Antibody variants against a DUF4873 domain-containing protein

A site built largely from beta strands and loops poses a mixed chemical problem: an antibody must cover nonpolar side chains while satisfying the charges and backbone groups beside them. Here that site belongs to a DUF4873 domain-containing protein from Actinomycetes. All structures and binding outcomes are computed, not measured.

The target sequence is MSAPTTPDTPNTTPVVHEPGESYDGPALVGGVEVRVRLRGHFQPIDGLFHWWGRVAADDSLDDGRSGSVVTLRTAYGEAPARLSDRDPWGRFRVSGTGRPPF

The starting Fv is VH: EVQLLESGGGLVQPGGSLRLSCAASGFTIGLYHMSWVRQAPGKGLEWVSSISSNGGTTYYADSVKGRFTISRDNSKNTLYLQMNSLRAEDTAVYYCARERILKTPSDSALDVWGQGTTVTVSS VL: QAVLTQPASLSASPGASASLTCTLRSGLNVGNYSIYWYQQKPGSPPQYLLRYASDSDKQQGSGVPSRFSGSKDASANAGILLISGLQSEDEADYYCMINHNNRSVFGGGTKLTVL

Here is the predicted structure of the unmutated complex.
Amino acid sequence: MSAPTTPDTPNTTPVVHEPGESYDGPALVGGVEVRVRLRGHFQPIDGLFHWWGRVAADDSLDDGRSGSVVTLRTAYGEAPARLSDRDPWGRFRVSGTGRPPF
Amino acid sequence: EVQLLESGGGLVQPGGSLRLSCAASGFTIGLYHMSWVRQAPGKGLEWVSSISSNGGTTYYADSVKGRFTISRDNSKNTLYLQMNSLRAEDTAVYYCARERILKTPSDSALDVWGQGTTVTVSS
Amino acid sequence: QAVLTQPASLSASPGASASLTCTLRSGLNVGNYSIYWYQQKPGSPPQYLLRYASDSDKQQGSGVPSRFSGSKDASANAGILLISGLQSEDEADYYCMINHNNRSVFGGGTKLTVL
């Protein structure tokens, strides 16, 4: 009988990246690679960073995804994102709070 | 077309070193966690190593820890595996593979595989 | 004891169904894991088939026919890959995988022969 191996400790290199106020580039939105255009701003009133933007149209992102929470990942990070308000060109609005994925 | 292409395999003596490369095309490698998986002749699949999308976190199988180093250069759309202190049991086809987020970051599939590159460690 | 155990081989007739098992070792509970399945034909790299955690939490790989499906047998502590309507091109090696302690762990593989 093989004893189970000890869980691997990750080799972590500190990644220095401060949240940006904008991002325009590729992202994974619910596992779908699309381009996004994101903006964000720290709101002193509630003490949270708010970010929002648009997701380029993609046939894999249909109207059934509206209102859902998905993972949005860029090269700089990932965060929960809410999809909403698909426009006539098929682009979703996306938004979140807290640490942005950019 | 989404592709991964490994290179750098070859014949090497025990104790030697090789550096494998994996060139990605048709997608942005920096969005994905990436893995190396190997398969010894006539044997099954063995996970070797994984690296996070930004390169900040790496994991290794116990059999290679301390000898192999996974790295990536997202600007060149390329993944690497530096293999040092090679042993006969490292003889295998080495595949690079892309991890796709399915539902959450901890729930990932290896959804794209390269053709593999052969490493033979023999005296 | 291996983390995942698969039978070494299985044979089935064209048009029939094959049920491939992936058993987790004692101490692990199949209900806590997504089970990933991969197909490998001779001379080719593996291809992702599907993931199954539950009937409401599953995912078919791109281009994978619906005759491939996943399930679990809790009493056997096993994941199941069902291939219905077997075709000759389904003859391949099949691997299961789980993510366990930040590692991808593969089963030993099952060679499916379609006679």
């Amino acid at each position: 009988m093989s004893a189970p191996t000890t869980p691997d400790t990750p080799n972590t290199t500190p990644v220095v990246h401060e949240p940006g106020e904008s991002y325009d580039g590729p992202a994974l939105v619910g596992g779908v690679e699309v381009r996004v255009r994101l903006r964000g701003h720290f709101q002193p009133i509630d003490g949270l960073f708010h970010w929002w933007g648009r997701v380029a149209a993609d046939d894999s992102l249909d109207d059934g995804r509206s209102g859902s929470v998905v993972t949005l990942r860029t090269a700089y990070g990932e965060a929960p994102a809410r999809l909403s308000d698909r426009d006539p060109w098929g682009r979703f609005r996306v938004s979140g709070t807290g640490r942005p994925p950019f | 077309e989404v592709q991964l292409l490994e290179s750098g395999g070859g014949l090497v003596q025990p104790g030697g070193s090789l550096r494998l490369s994996c060139a990605a095309s048709g997608f942005t490698i920096g969005l994905y966690h990436m893995s190396w998986v190997r398969q010894a002749p006539g044997k099954g699949l063995e996970w070797v190593s994984s690296i996070s999308s930004n390169g900040g976190t790496t994991y290794y199988a116990d059999s290679v820890k301390g000898r192999f180093t996974i790295s990536r250069d997202n600007s060149k759309n390329t993944l690497y595996l530096q293999m040092n202190s090679l042993r006969a049991e490292d003889t295998a086809v080495y595949y690079c593979a892309r991890e796709r987020i399915l539902k959450t970051p901890s729930d990932s599939a290896l959804d794209v595989w390269g053709q593999g590159t052969t490493v033979t460690v023999s005296s | 004891q291996a983390v995942l155990t698969q039978p070494a081989s299985l044979s089935a007739s064209p048009g029939a169904s094959a049920s491939l098992t992936c058993t987790l070792r004692s101490g692990l509970n199949v209900g806590n894991y997504s089970i990933y399945w991969y197909q490998q034909k001779p001379g080719s790299p593996p291809q992702y088939l599907l993931r199954y955690a539950s009937d409401s939490d599953k995912q078919q790989g791109s281009g994978v026919p619906s005759r491939f499906s996943g399930s679990k047998d809790a009493s056997a502590n096993a994941g199941i890959l069902l291939i219905s309507g077997l075709q000759s091109e389904d003859e391949a090696d099949y691997y299961c995988m789980i993510n366990h302690n930040n590692r991808s762990v593969f089963g030993g593989g099952t060679k499916l022969t379609v006679l």

Numbering is sequential along each chain. Initially, CDR-H1 lies against target P26 to L28, E33, R73 and T74, while CDR-H2 meets the target's N-terminal stretch. Each step modifies the working design, the best-ranked variant so far.

Step 1 is VL R103T, at a CDR-L3 arginine that grazes target D8. With this mutation, predicted binding weakens. No reliable pose emerges, though losing a positive charge near the aspartate may matter.

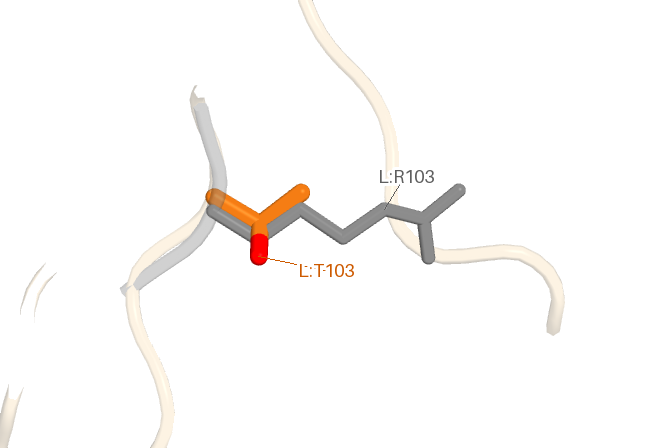
VL R103T with the old binder overlaid on the new pose; in the close-ups, old side chains are gray, new ones orange and any target residues blue. Only one of the repeated predictions is pictured each time, with dashes for its possible hydrogen bonds; only those that persist from model to model count as bonds in the text.

Step 2 combines VH L31D + VL R103S. The CDR-H1 leucine rests against target P26, A27, L28, E33 and T74, and the arginine lies near target D8. This variant underperforms the working design in modelled binding, and its placement is uncertain. Burying a carboxylate on a largely nonpolar patch is probably costly, but the two effects cannot be separated.

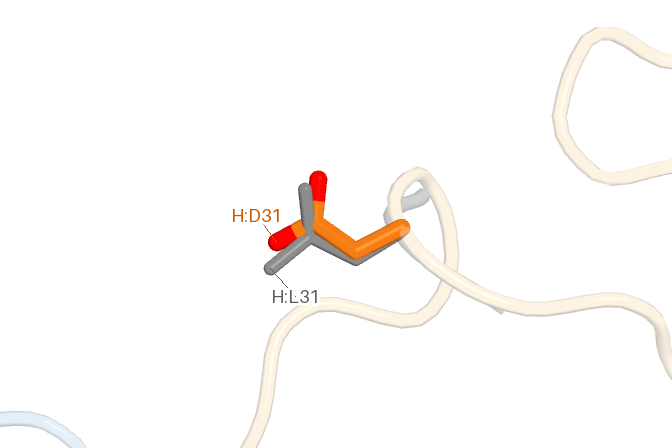
VH L31D, with the old binder overlaid on the new pose.

Step 3, VH H33D, replaces a histidine that leans on target R73 and hydrogen bonds to it. According to the prediction, the variant binds about as well as the working design, which is retained. The aspartate forms a salt bridge with that arginine and the pose shifts, so charge pairing may simply offset lost packing.

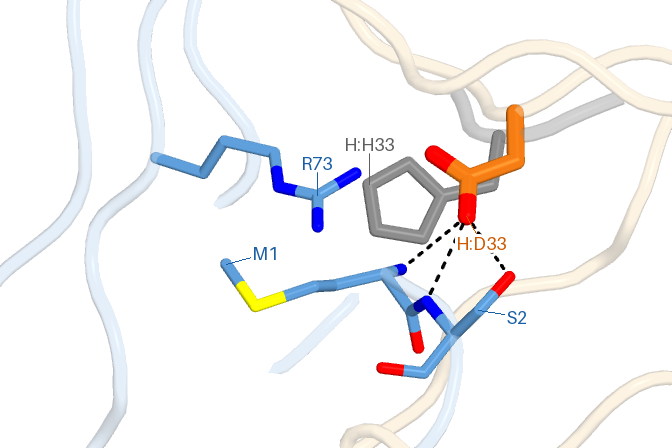
VH H33D with target M1, S2 and R73.

Step 4 is VH L31I, at the leucine that covers the patch around target L28 and makes a backbone hydrogen bond to target R73. Relative to the working design, the computed interaction is weaker. Branching nearer the backbone might fit less easily, but there is no dependable pose to check.

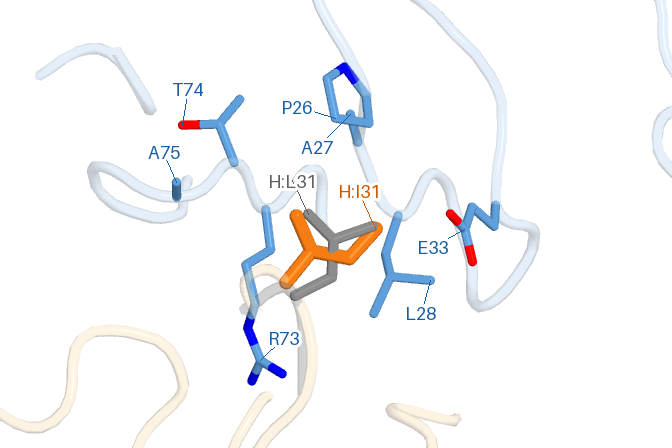
VH L31I with target P26, A27, L28, E33 and R73 to A75.

Step 5, VH S53G, removes a CDR-H2 side chain in slight contact with target R73. The antibody ends up binding worse in the model. Its position is unresolved, and a loop loosened by glycine is only a possible explanation.

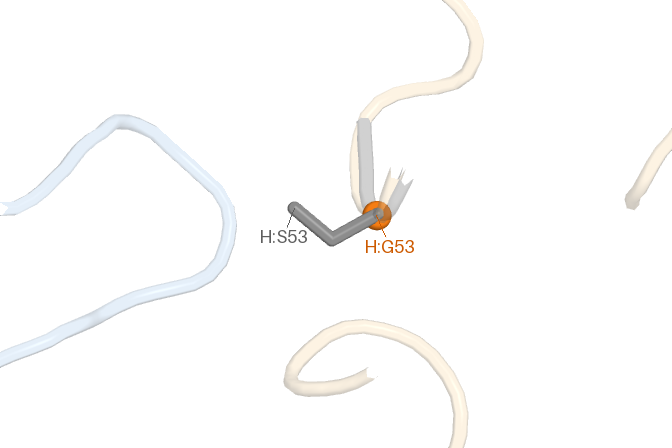
VH S53G, with the old binder superposed on the new pose.

Step 6 is VH G30S + VH D107Q. The glycine brushes target A75, while the CDR-H3 aspartate has no consistent contact. With both introduced, binding is expected to weaken. The complex is too uncertain to suggest why.

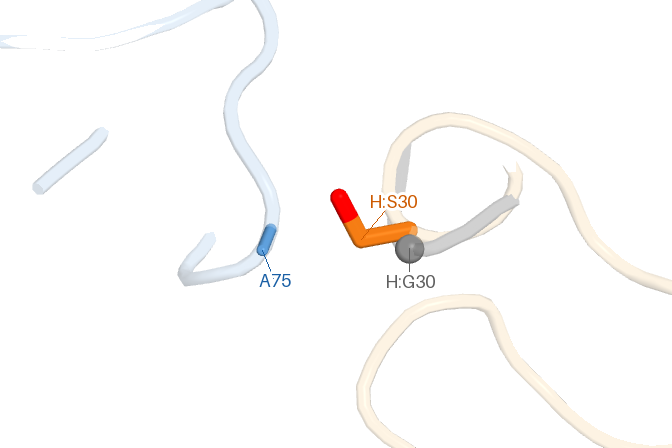
VH G30S with target A75.

Step 7 takes VH G30S alone, beside target A75. This variant falls short of the working design in predicted binding, again without a trustworthy pose. Serine is therefore enough to do harm, perhaps because its hydroxyl is a poor partner for alanine's methyl group.

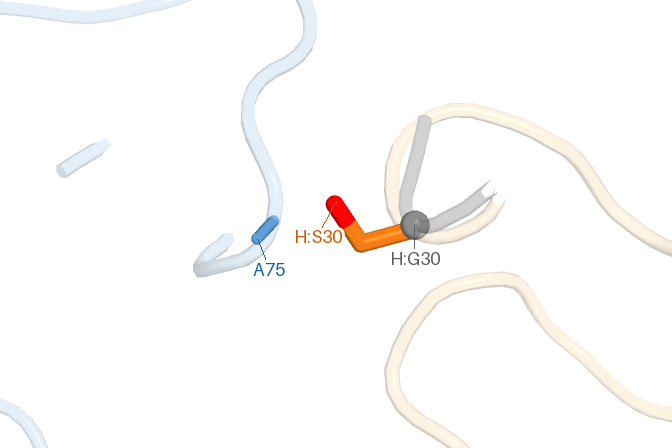
VH G30S near target A75, with the old binder overlaid on the new pose.

Step 8, VH G56Y, changes a CDR-H2 glycine that shares a main-chain hydrogen bond with target T13. The prediction puts it level with the working design, which remains the starting Fv. The pose shifts, the tyrosine only skims target P7, and VH T58 loses a hydrogen bond to target N11. These N-terminal bonds may contribute little.

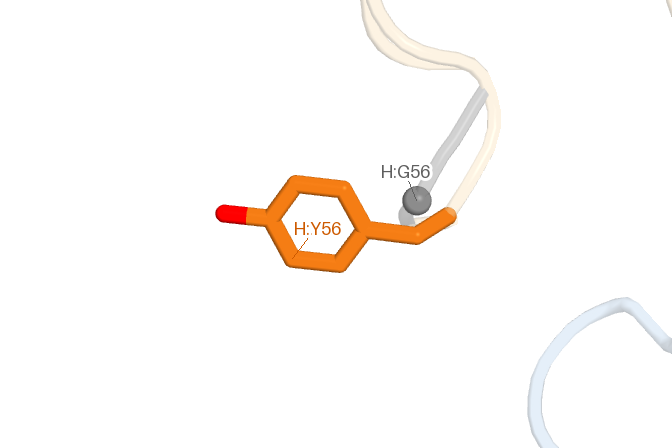
VH G56Y, with the old binder superposed on the new pose.

Step 9 is VH I101F, at a CDR-H3 isoleucine that just reaches target R73. The mutation makes the predicted interaction far stronger, and this becomes the working design. The phenylalanine packs against target L28, G30, G31, T71 and R73. Glycines leave backbone exposed, and a broad, flat ring probably covers that surface and its neighbours as isoleucine cannot.

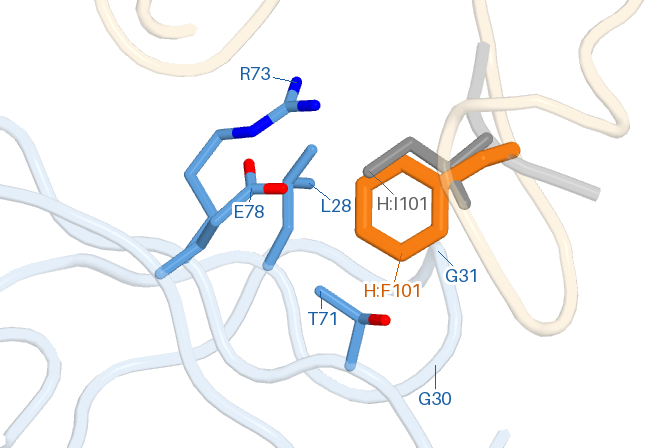
VH I101F with target L28, G30, G31, T71, R73 and E78.

Step 10 repeats VH L31I on this background, at the patch around target L28. Modelled binding ends up about as before, and leucine stays. Isoleucine keeps the same contacts, while target E33 gains packing from VH Y32 and loses a hydrogen bond from VH T28. The contrast with step 4 suggests that VH F101 makes the interface more tolerant.

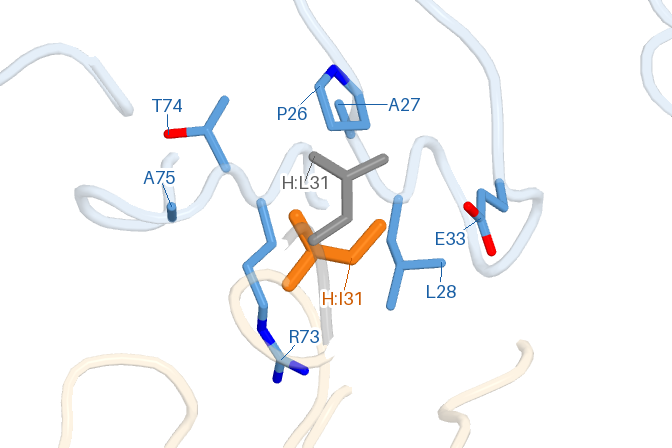
VH L31I with target P26, A27, L28, E33 and R73 to A75.

Step 11, VH L102Y, alters a CDR-H3 leucine lightly touching target G30 and G31. With tyrosine there, predicted binding stays about the same, and the mutation is set aside. The ring only grazes target G30 and R65, although VH R100 now meets target G31. Presumably little extra surface is buried.

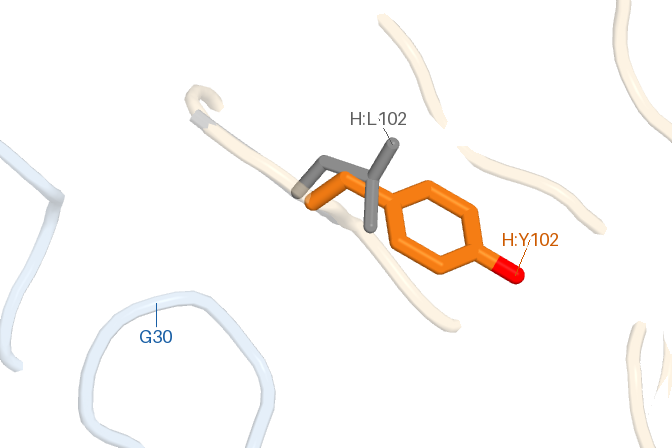
VH L102Y with target G30.

Step 12 joins VH H33D + VH L102F, at the histidine on target R73 and the leucine near target G30 and G31. The pair outperforms the working design in computed binding, and both are carried forward. The aspartate makes a salt bridge with target R73, against which VH S53 now packs, and the phenylalanine brushes target G30, G31 and R65. Charge pairing may help, but VH H33D was neutral earlier and VH L102F is untested alone, so neither earns sole credit.

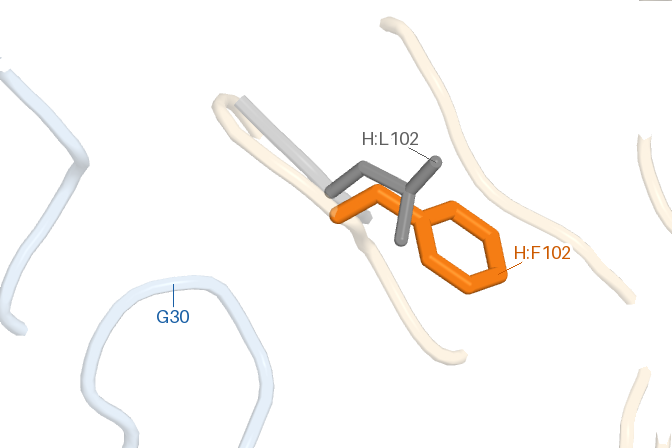
VH L102F with target G30.

Step 13 is VH T28I, at a threonine now in marginal contact with target E33. According to the prediction, it binds much like the working design, so threonine stays. Isoleucine settles against target P26 while VH K103 loses a backbone hydrogen bond to target T71, plausibly an even trade.

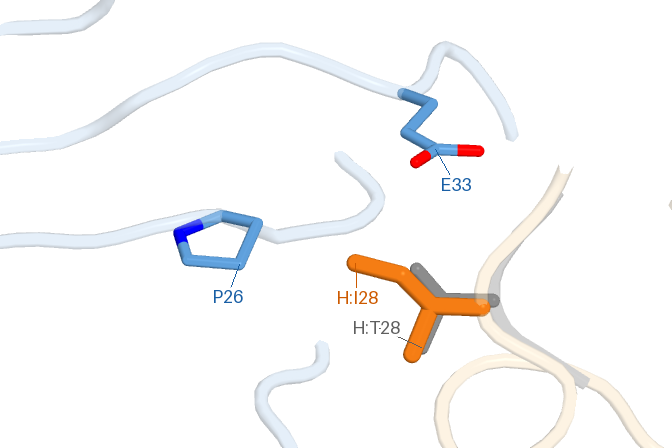
VH T28I with target P26 and E33.

Step 14, VH F102K, replaces the ring skirting target G30, G31 and R65. Relative to the working design, the modelled interaction is far weaker. The lysine finds no lasting partner and the pose moves. VH T28 gains a backbone hydrogen bond to target E33, but VH Y32 loses its bond to that glutamate, VH S53 leaves target R73, and VH K103 loses its main-chain pairing with target T71. Since leucine, tyrosine and phenylalanine are all tolerated here, repulsion from target R65 is a reasonable suspect.

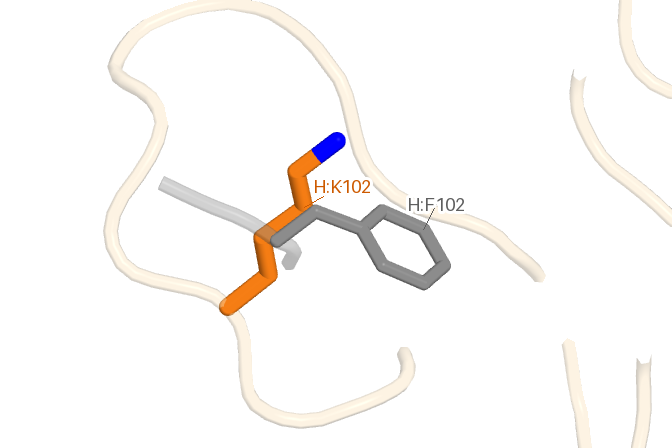
VH F102K, with the old binder overlaid on the new pose.

Step 15 is VH G30L, at a glycine that by now has no persistent target contact. The antibody ends up with better predicted binding and becomes the working design. The leucine packs against target A75, though VH L31 no longer covers target E33. Given the serine result, the likely preference is for nonpolar bulk, bearing in mind that the backgrounds differ.

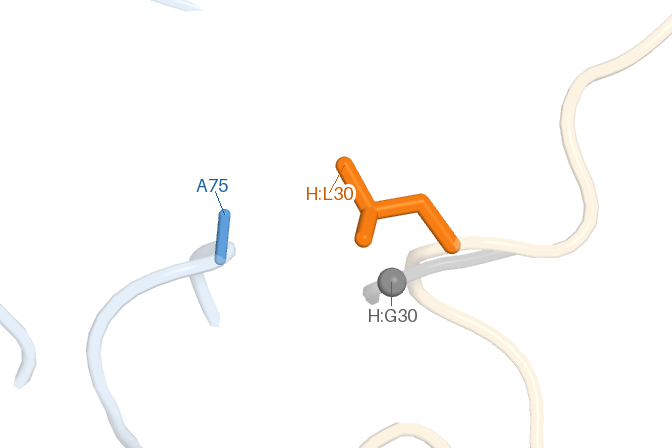
VH G30L with target A75.

Step 16, VH Y59V, shortens a CDR-H2 residue that only skims target D8. With valine, binding is expected to stay about the same, and tyrosine is kept. The pose shifts and valine makes no regular contact, suggesting a peripheral position.

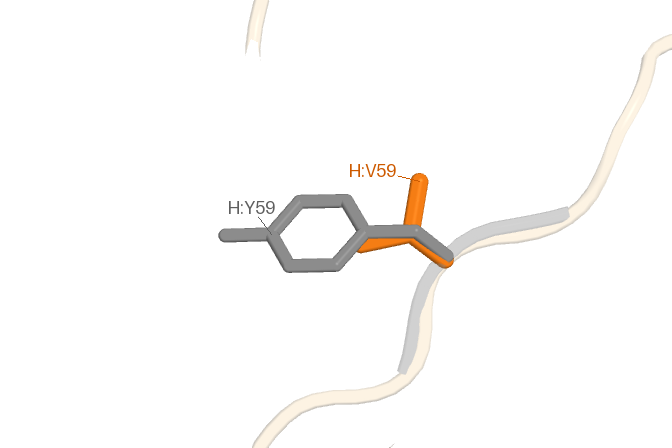
VH Y59V, with the old binder superposed on the new pose.

Step 17 is VH T57D + VH F101L. The threonine rests on target P10, and the phenylalanine on target L28, G30, G31 and T71. This variant falls far below the working design in predicted binding. In a shifted pose, the aspartate meets target P7 and the leucine reaches only target T71 and R73. CDR-H2 gains hydrogen bonds to target D8, T9 and N11, but VH S53 loses its packing on target R73, and target T71 loses its main-chain bond with VH K103 and packing from VH P105. Step 9 points to the missing ring as the likelier cause, although the aspartate may contribute.

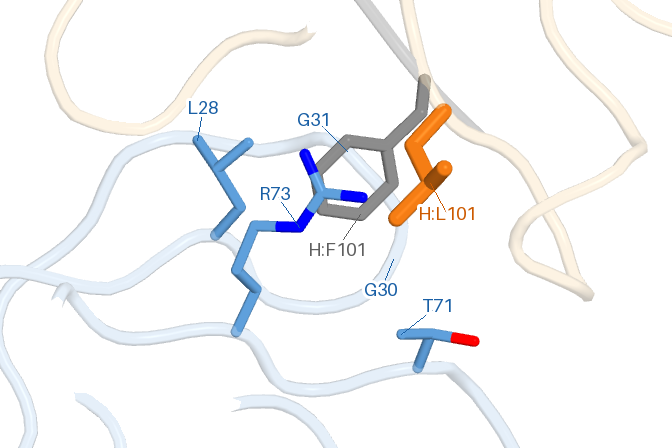
VH F101L with target L28, G30, G31, T71 and R73.

The best design overall comes from step 15 and carries VH G30L + H33D + I101F + L102F. It is predicted to bind far better than the start, with a confidently modelled interface.

Its sequence is VH: EVQLLESGGGLVQPGGSLRLSCAASGFTILLYDMSWVRQAPGKGLEWVSSISSNGGTTYYADSVKGRFTISRDNSKNTLYLQMNSLRAEDTAVYYCARERFFKTPSDSALDVWGQGTTVTVSS VL: QAVLTQPASLSASPGASASLTCTLRSGLNVGNYSIYWYQQKPGSPPQYLLRYASDSDKQQGSGVPSRFSGSKDASANAGILLISGLQSEDEADYYCMINHNNRSVFGGGTKLTVL

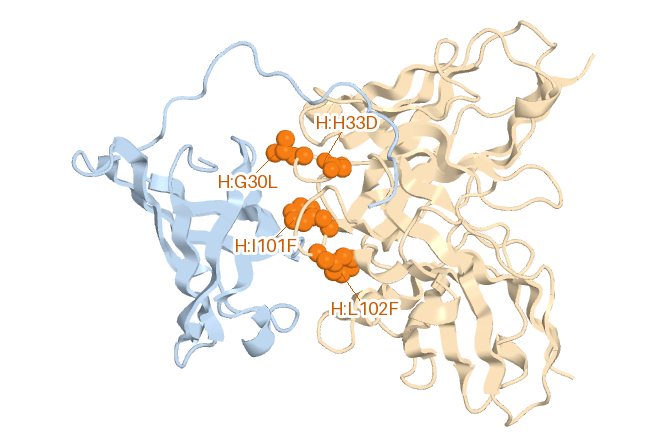
The final complex, with the target pale blue, the binder pale orange and side chains that differ from the start as orange spheres.

The predictions favor an aromatic ring at VH 101 over target L28, G30, G31 and T71, with aliphatic side chains at VH 30 and 31 covering target A75 and P26 to L28. They also favor aspartate at VH 33, paired with target R73, in combination with phenylalanine at VH 102. Around this core, the best model has VH Y32 bonded to target E33, VH S53 against target R73, the VH K103 backbone paired with target T71, and VH K65 and VL R103 forming salt bridges with target D8.

The predictions argue against lysine at VH 102, serine at VH 30, glycine at VH 53 and threonine at VL 103, and less directly against aspartate at VH 31 or leucine at VH 101. The substitutions tried at VH 28, 56 and 59 make little computed difference.